Fitting an antibody Fv to the strands of a small heat shock protein domain

The site posed a problem of mixed chemistry. Its strands and loops set acidic side chains and a few arginines among hydrophobic residues and backbone groups available for hydrogen bonding, so a binder had to cover the nonpolar parts without stranding the polar ones. The target was an SHSP domain-containing protein from Bacteria division TA06, possibly a single domain of it.

Target sequence: MERDDILDDVNRMRNEVEALFEDFFRFQHSLALAGGHVWRPSADCYETKAHIVIIMELAGVAAEDVEVFASARALTVRGTRRDLTPRERHRNYHKMEINFGDFEQVIPFWCSVDIDDLETSLDRGILTIRMPKEGSRPQPRTIDIE

Starting Fv: VH: QVQLQHSGGGLEQPGGSLRISCAASGFNVKQGGFSWVRQAPGKGLQWVSTILNVGNVKHYADSVRGRFTVSRDTSKNMVYLQMNSLRVEDTALYYCVKQDFGLDFWGQGTLVTVSS VL: DIQMTQSPATLSVSPGETVTLSCRASQSISRHLAWYRHKAGQAPMILVSGASNLASGAPARFSGSGYGTEFTLTITSLQSEDFAVYYCLQYYSYPYTFGQGTKVEVK

Structure prediction before any mutation:
Amino acid sequence: MERDDILDDVNRMRNEVEALFEDFFRFQHSLALAGGHVWRPSADCYETKAHIVIIMELAGVAAEDVEVFASARALTVRGTRRDLTPRERHRNYHKMEINFGDFEQVIPFWCSVDIDDLETSLDRGILTIRMPKEGSRPQPRTIDIE
Amino acid sequence: QVQLQHSGGGLEQPGGSLRISCAASGFNVKQGGFSWVRQAPGKGLQWVSTILNVGNVKHYADSVRGRFTVSRDTSKNMVYLQMNSLRVEDTALYYCVKQDFGLDFWGQGTLVTVSS
Amino acid sequence: DIQMTQSPATLSVSPGETVTLSCRASQSISRHLAWYRHKAGQAPMILVSGASNLASGAPARFSGSGYGTEFTLTITSLQSEDFAVYYCLQYYSYPYTFGQGTKVEVK
């Protein structure tokens, strides 16, 4: 097989894959508009010795538009990202991936947490939530040997 | 059992101060938000104030801004509304409401009467 | 501020009837609309949130619909406890605002 034939096949395959992704994203966007107004923010969850920490991407979300709920089993974050896109008479979209409207993310706990001592902050579009692990609360009074 | 138990209502003179409170049981007041809603005699419901658990955001109706302060005490599991510079028009039944994107669970209310 | 307008102001009906209450917002509130039943001497009870989501503990005879500016609450087969005042609430933006209420009374 000549080199030119291989390059043509690679280019053809790339174009087909790109068209498939465009169709997939168009289909996903159509489902969001037709079936739901609830999107799911990206989140990371990590732990330290004493805490569980959740970090969530909420760019453009005001603190007044976010609420955080913790149960023994999971953390739930709900809110809305208001569409502040400039109002135009006519918009011809070439890429359309930003989610607006209501959002919800539920993160199950992996260990027992003290939900009574939940701390939150929202800074530059990053929501940070900290909760002590159960069994770590008593330790501040015990161990400082000087 | 989730409950919101009111206290602190009563009679005050115009220009006076009163703190009303709401004790939560069955959940922690750090969870979500809380609102105060009032109903004046013969009137409908009026939202008064909200405290949220992200950024400690507080909101007030224009009619009470600068006079009322919403707060919570997590050690006592309490929500408060400090009402200063009271006016006759503040006379109402005041409800403490647990907020979960909407006003989901209501206490029974406490009556605040402001008259000379 | 977002004004909420309820209609009718009063509705006279018999037990067992099906009724529809209306609520209109002065601007779009998406689906951020809740319905409450307020019986004399009791705290308001949430019936519907998110325009159409039946609240936990609310009777199945209640259903809500709407999006944007026009919303309805339907009560099928009215019970004795349903003769009360009904309020809609927008929770789309602060200040939160209630409608004026619809009184449902026995005919």
């Amino acid at each position: 097989m000549e080199r030119d034939d291989i390059l043509d096949d690679v280019n053809r395959m790339r174009n087909e894959v790109e068209a498939l992704f465009e169709d997939f994203f168009r289909f996903q966007h159509s489902l969001a508009l037709a079936g739901g107004h609830v999107w799911r923010p990206s989140a990371d969850c990590y732990e330290t010795k004493a805490h569980i920490v959740i970090i969530m991407e909420l760019a453009g979300v005001a603190a007044e538009d976010v609420e955080v709920f913790a149960s023994a089993r999971a953390l739930t974050v709900r809110g809305t990202r208001r569409d502040l896109t400039p109002r135009e008479r006519h918009r011809n979209y070439h890429k359309m991936e930003i989610n607006f409207g209501d959002f919800e993310q539920v993160i199950p706990f992996w260990c027992s947490v003290d939900i009574d001592d939940l701390e939150t902050s929202l800074d530059r579009g990053i929501l940070t939530i900290r909760m002590p692990k159960e069994g770590s609360r008593p330790q501040p009074r015990t161990i400082d040997i000087e | 059992q989730v409950q919101l138990q009111h206290s602190g209502g009563g009679l005050e003179q115009p220009g006076g101060s009163l703190r009303i409170s709401c004790a939560a049981s069955g959940f922690n007041v750090k969870q979500g938000g809380f609102s105060w809603v009032r109903q004046a005699p013969g009137k409908g419901l009026q939202w008064v104030s909200t405290i949220l658990n992200v950024g400690n955001v507080k909101h007030y109706a224009d009619s009470v801004r600068g006079r009322f302060t919403v707060s919570r005490d997590t050690s006592k599991n309490m929500v408060y509304l400090q009402m200063n510079s009271l006016r006759v028009e503040d006379t109402a039944l005041y409800y403490c409401v647990k907020q979960d994107f909407g006003l989901d669970f209501w206490g029974q209310g406490t009556l605040v009467t402001v008259s000379s | 501020d977002i004004q909420m307008t309820q209609s009718p102001a009063t509705l006279s009906v018999s037990p067992g009837e099906t009724v529809t209450l209306s609520c209109r917002a002065s601007q779009s509130i998406s689906r951020h609309l809740a319905w409450y039943r307020h019986k004399a001497g009791q705290a308001p009870m949430i019936l519907v949130s998110g325009a159409s989501n039946l609240a936990s503990g609310a009777p199945a005879r209640f259903s809500g619909s709407g999006y944007g500016t026009e919303f309805t609450l339907t009560i099928t087969s009215l019970q004795s406890e349903d003769f009360a005042v009904y309020y809609c609430l927008q929770y789309y933006s602060y200040p939160y605002t209630f409608g004026q209420g619809t009184k449902v009374e026995v005919k």

All structures and binding effects described here were computed, and none was measured. The prefixes H: and L: mark the antibody's heavy and light chains, each numbered sequentially, while target residues have no prefix. Each variant was compared with the parent sequence, meaning the best design up to that point.

The first variant carried L:Tyr94Trp, in CDR-L3, where the tyrosine only grazed Glu64. Predicted affinity was essentially unchanged, and the parent sequence was kept. The indole did pack against Glu64, but extra aromatic surface beside a carboxylate apparently counted for little.

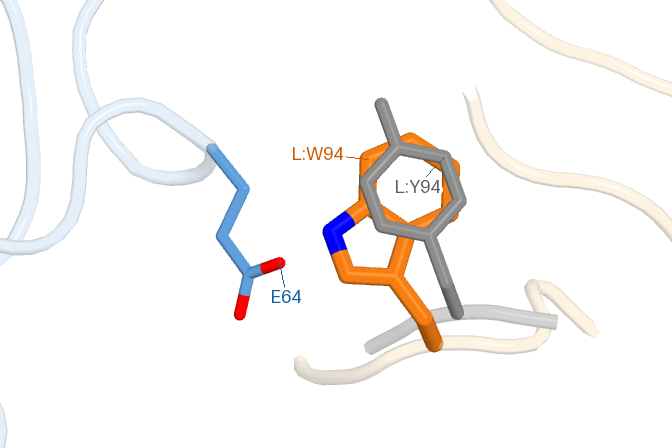
L:Tyr94Trp is shown beside Glu64, with the old side chain in gray, the new one in orange and the target in blue. Dashes in these pictures mark polar contacts in a single prediction; the description keeps to bonds found in a majority of the models.

H:Gly55Asn added a side chain in CDR-H2, at a glycine that had made only slight contact with Thr120. This variant outperformed the parent sequence in silico and replaced it. The asparagine packed against Ala63 and Leu122 and hydrogen-bonded to the Leu122 backbone. A short amide probably suited the spot because it could fill unused space and pair with a main-chain group at the same time.

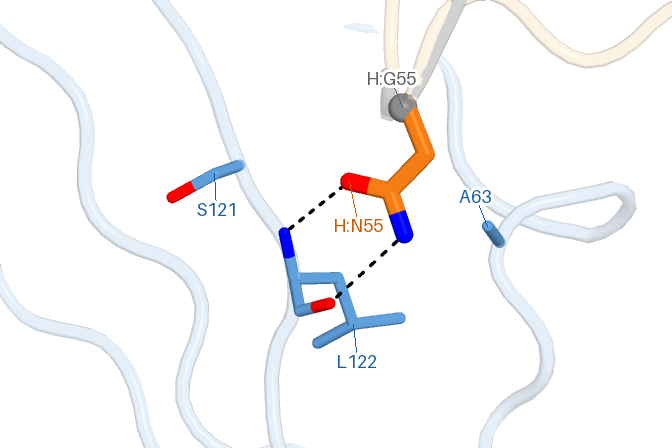
H:Gly55Asn is shown with Ala63, Ser121 and Leu122.

Next door, H:Val54Ile lengthened a side chain that sat against Ala63, Val66 and Leu127. The result was a poorer predicted binder, and valine stayed. Isoleucine kept those contacts and reached Val68, but H:Gly32 and H:Asn53 lost their hydrogen bonds to the Val68 backbone, and H:Leu52 came off Glu67. The extra carbon seemed to have been accommodated at the expense of the surrounding fit.

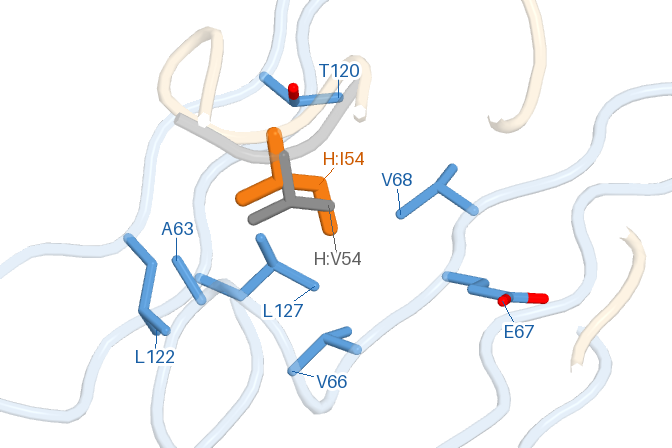
H:Val54Ile is shown among Ala63, Val66, Val68 and Leu127.

The same substitution, H:Val54Ile, was then combined with H:Phe101Trp. The valine occupied its hydrophobic patch, while the CDR-H3 phenylalanine lay on Asp65, Arg78 and Gly79 and hydrogen-bonded through its backbone to Glu67. Predicted affinity was lower, so neither was adopted. Isoleucine additionally touched Val68 and Thr120, and tryptophan kept the backbone bond while trading Asp65 packing for Glu67. The H:Gly32 bond and the H:Leu52 contact with Glu67 disappeared again, as did H:Gln31 packing on Ala70. Since isoleucine had been unfavorable alone, the tryptophan's own effect remained unclear.

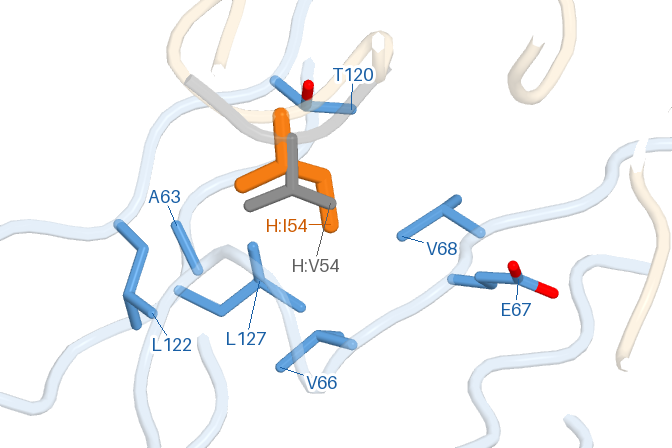
The H:Val54Ile substitution of this pair is shown with Ala63, Val66, Val68, Thr120 and Leu127.

Another variant paired H:Gln99Asn with H:Phe101Tyr in CDR-H3. The glutamine had hydrogen-bonded to Glu67, and the phenylalanine had rested on Asp65, Arg78 and Gly79. The pair was predicted to diminish binding and was dropped. Asparagine still bonded to Glu67, and tyrosine left Asp65 but gained a hydrogen bond to Asp102; H:Asp100 also no longer sat close to the like charge of Glu67. These contacts did not explain the loss, and the two substitutions could not be separated here.

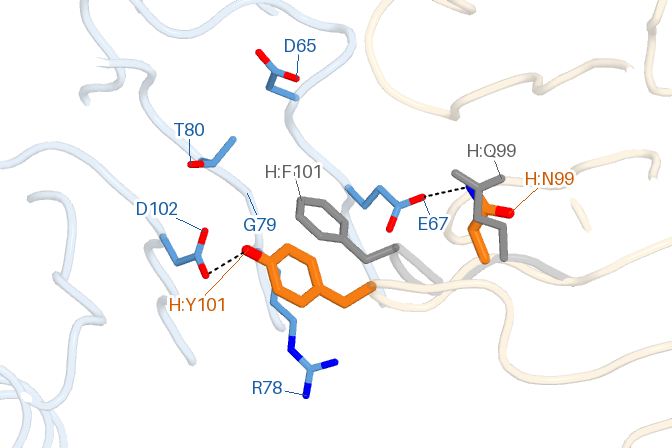
H:Gln99Asn and H:Phe101Tyr are shown with Asp65, Glu67, Arg78 and Asp102.

H:Gln31Asn and H:Asp100Ile were introduced together. In CDR-H1, the glutamine had packed on Ala70 and hydrogen-bonded to the backbones of Ala70 and Ile115. The aspartate had lain on Phe69, forming a salt bridge with Arg78 but sitting near Glu67. This variant was a better predicted binder and became the parent sequence.

Asparagine kept the Ala70 contacts, gave up the Ile115 bond and added packing on Phe69. Isoleucine also lay on Phe69, as H:Phe101 now did, while H:Val54 reached Val68 and H:Gln99 packed on Glu67. Covering an aromatic ring with hydrocarbon and removing a charge repulsion plausibly outweighed the lost salt bridge, although neither substitution could be credited alone. The H:Gly32 bond to Val68 was lost here too, so it was evidently dispensable.

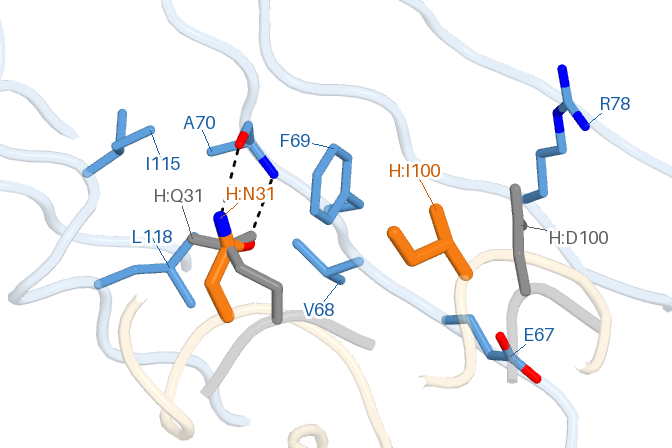
H:Gln31Asn and H:Asp100Ile are shown with Glu67, Phe69, Ala70, Arg78 and Ile115.

H:Val54Trp replaced the valine that now nestled against Ala63, Val66 and Val68. The variant underperformed severely in silico and was discarded. No reliable bound arrangement emerged, so the tryptophan's contacts could not be read. Taken with the isoleucine result, this suggested a recess with little room for anything larger than valine.

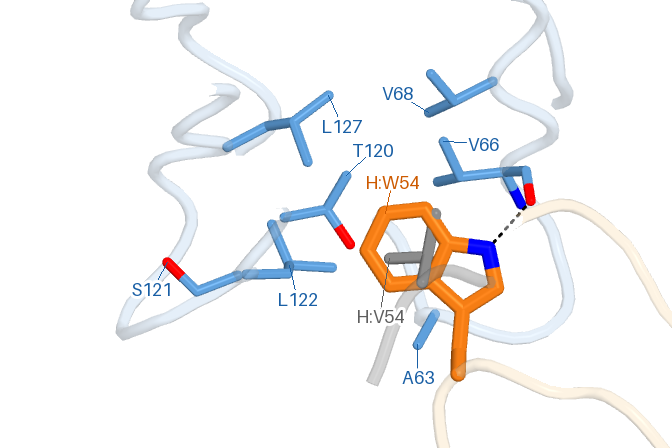
H:Val54Trp is shown near Ala63, Val66, Val68 and Leu127.

H:Phe101Tyr was next made on its own. In this parent sequence the phenylalanine packed against Glu67, Phe69, Thr76 and Arg78, with its backbone bonded to Glu67. Predicted affinity was far lower, and phenylalanine was retained. Tyrosine touched only Arg78, the backbone bond to Glu67 was gone, and H:Ile100 left Phe69 while bonding through its backbone to Arg78. The hydroxyl probably could not be housed without reseating the loop, which may also have contributed to the earlier tyrosine variant's decline.

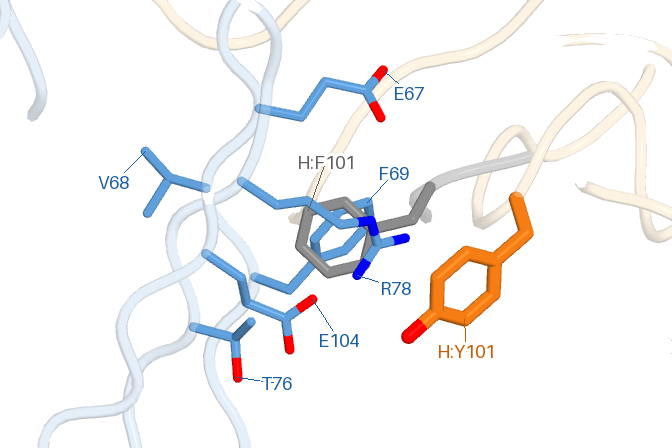
H:Phe101Tyr is shown with Glu67, Phe69, Thr76 and Arg78.

With H:Asn31Phe, an aromatic ring took the place of the amide that packed on Phe69 and Ala70 and bonded to the Ala70 backbone. It made a much poorer predicted binder and was not kept. The ring extended to Ile115 and Leu118 but could not supply the hydrogen bond, and the Fv shifted on the target. H:Asn28 and H:Lys30 found new hydrogen bonds to Asp116, while H:Lys30 lost its salt bridge with Asp117 and H:Val54 left Val68. The added hydrophobic contact apparently did not repay the lost polar anchor and the displacement.

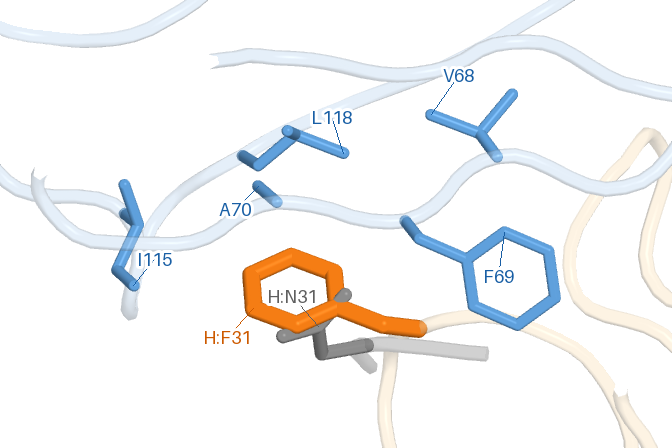
H:Asn31Phe is shown with Phe69, Ala70, Ile115 and Leu118.

H:Gly102Phe altered a CDR-H3 glycine that scarcely met Glu67. The variant performed about as well as the parent sequence in silico and was set aside. The ring merely brushed Arg78, and packing of H:Val54 on Val68 and of H:Gln99 on Glu67 lapsed. The position seemed to tolerate bulk without offering it a useful surface.

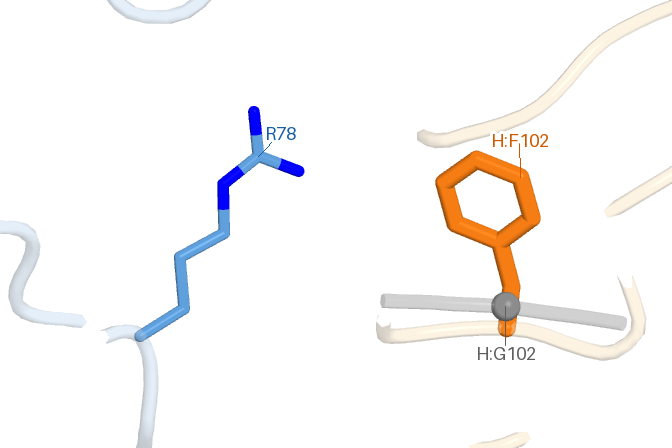
H:Gly102Phe is shown near Arg78.

L:Tyr94Thr shortened the light-chain residue that grazed Glu64. Predicted binding hardly moved, so tyrosine remained. Threonine had no persistent contact with the target, and a few heavy-chain gains, including the H:Gly32 bond to Val68, brought no net benefit. With both larger and smaller residues neutral, this position appeared to contribute little.

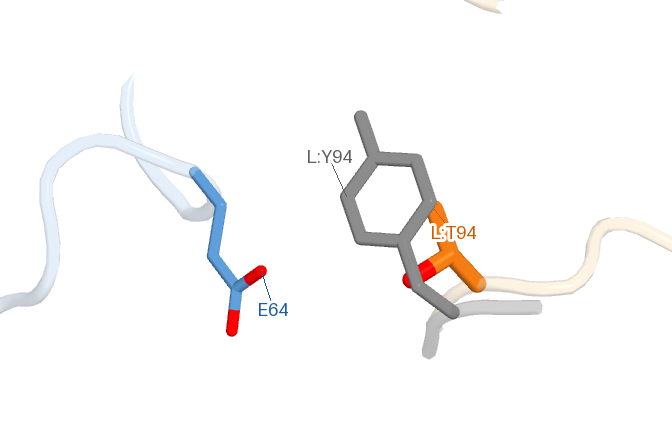
L:Tyr94Thr is shown near Glu64.

The neighboring substitution L:Ser93Lys changed a serine in marginal contact with Arg82. Predicted affinity stayed about level, and the parent sequence stood. Lysine was just as loosely associated with Arg82, and L:Tyr92 stopped packing on that arginine. The new charge presumably stayed in solvent, where it mattered little.

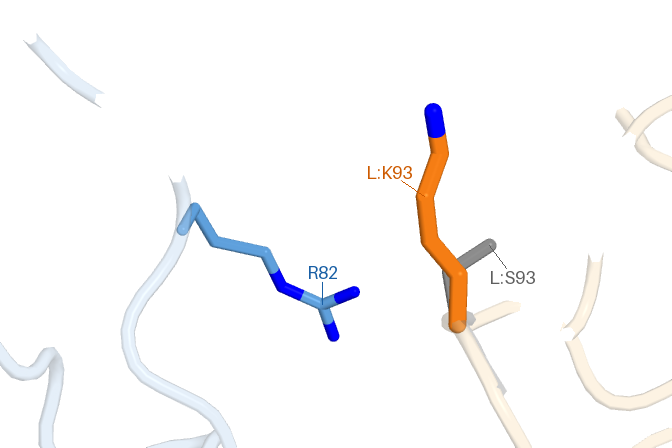
L:Ser93Lys is shown near Arg82, with the old binder superimposed on the new pose.

H:Asn55Gly removed the side chain that packed on Ala63 and Leu122 and bonded to the Leu122 backbone. The reversion was predicted to diminish binding, and asparagine was kept. Glycine made no lasting contact, which supported the value of this asparagine in a second sequence background.

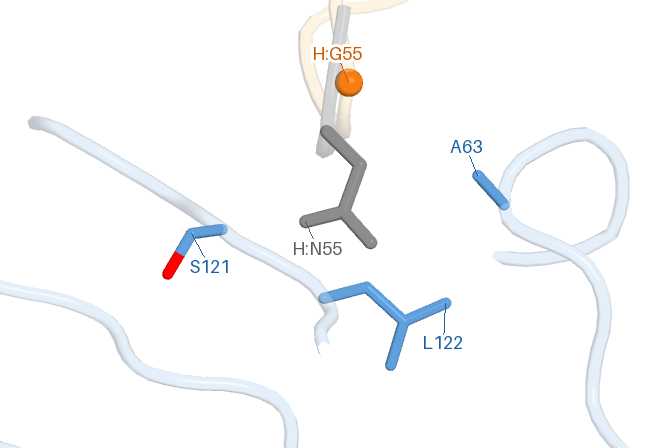
H:Asn55Gly is shown with Ala63, Ser121 and Leu122.

H:His59Thr replaced a CDR-H2 histidine that both packed against and hydrogen-bonded to Glu64. The substitution was predicted to boost binding and was carried forward. Threonine kept the packing without the hydrogen bond. H:Val54 regained Leu127, L:Tyr94 packed on Glu64, and L:Tyr92 moved its packing from Arg82 to Thr80. The smaller side chain may have let its neighbors settle, though the local contacts alone did not explain the gain.

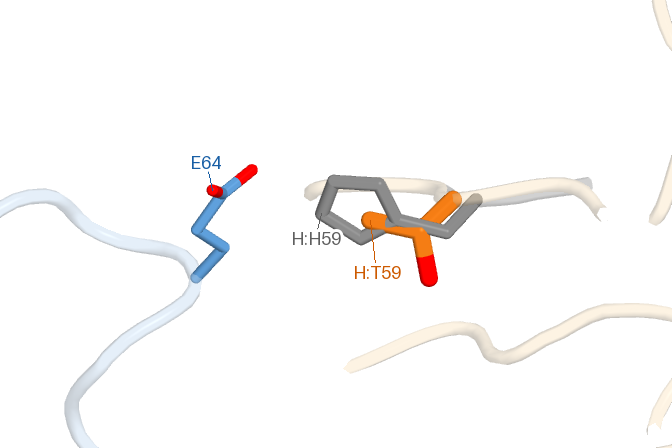
H:His59Thr is shown beside Glu64.

That variant was the best overall, with a confidently modelled interface and far higher predicted affinity than the starting Fv. It carried H:Gln31Asn, H:Gly55Asn, H:His59Thr and H:Asp100Ile.

Final Fv: VH: QVQLQHSGGGLEQPGGSLRISCAASGFNVKNGGFSWVRQAPGKGLQWVSTILNVNNVKTYADSVRGRFTVSRDTSKNMVYLQMNSLRVEDTALYYCVKQIFGLDFWGQGTLVTVSS VL: DIQMTQSPATLSVSPGETVTLSCRASQSISRHLAWYRHKAGQAPMILVSGASNLASGAPARFSGSGYGTEFTLTITSLQSEDFAVYYCLQYYSYPYTFGQGTKVEVK

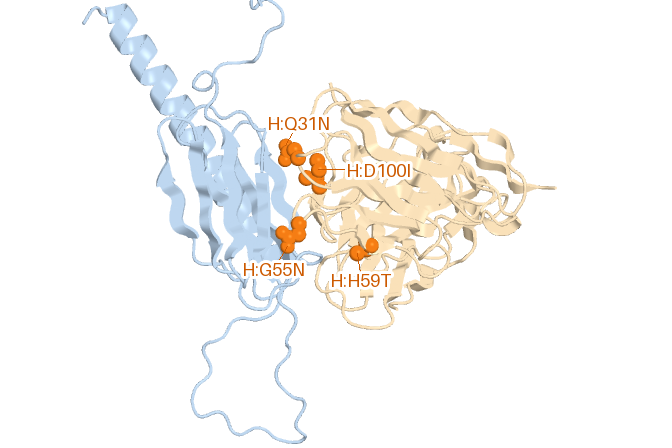
The final complex is shown with the target in pale blue, the Fv in pale orange and the substituted side chains as orange spheres.

The predictions favored a heavy chain fitted closely along the target's Ala63 to Ala70 stretch. They called for a valine-sized hydrophobe at H:54 against Ala63, Val66, Val68 and Leu127, an asparagine at H:55 to engage the Leu122 backbone, and phenylalanine at H:101 across Glu67, Phe69, Thr76 and Arg78. Around Phe69 they preferred, as a pair, a short amide at H:31 bonded to Ala70 and an aliphatic residue at H:100. Beside Glu64, threonine served better than histidine at H:59. Salt bridges from H:Lys30 to Asp117 and Glu119, and from L:Arg31 to Asp102 and Glu104, complemented the acidic rim, though neither residue was varied.

The changes to avoid were extra bulk at H:54, an aromatic ring at H:31, a hydroxyl on the H:101 ring and loss of the H:55 side chain. Substitutions at H:102, L:93 and L:94 made little predicted difference.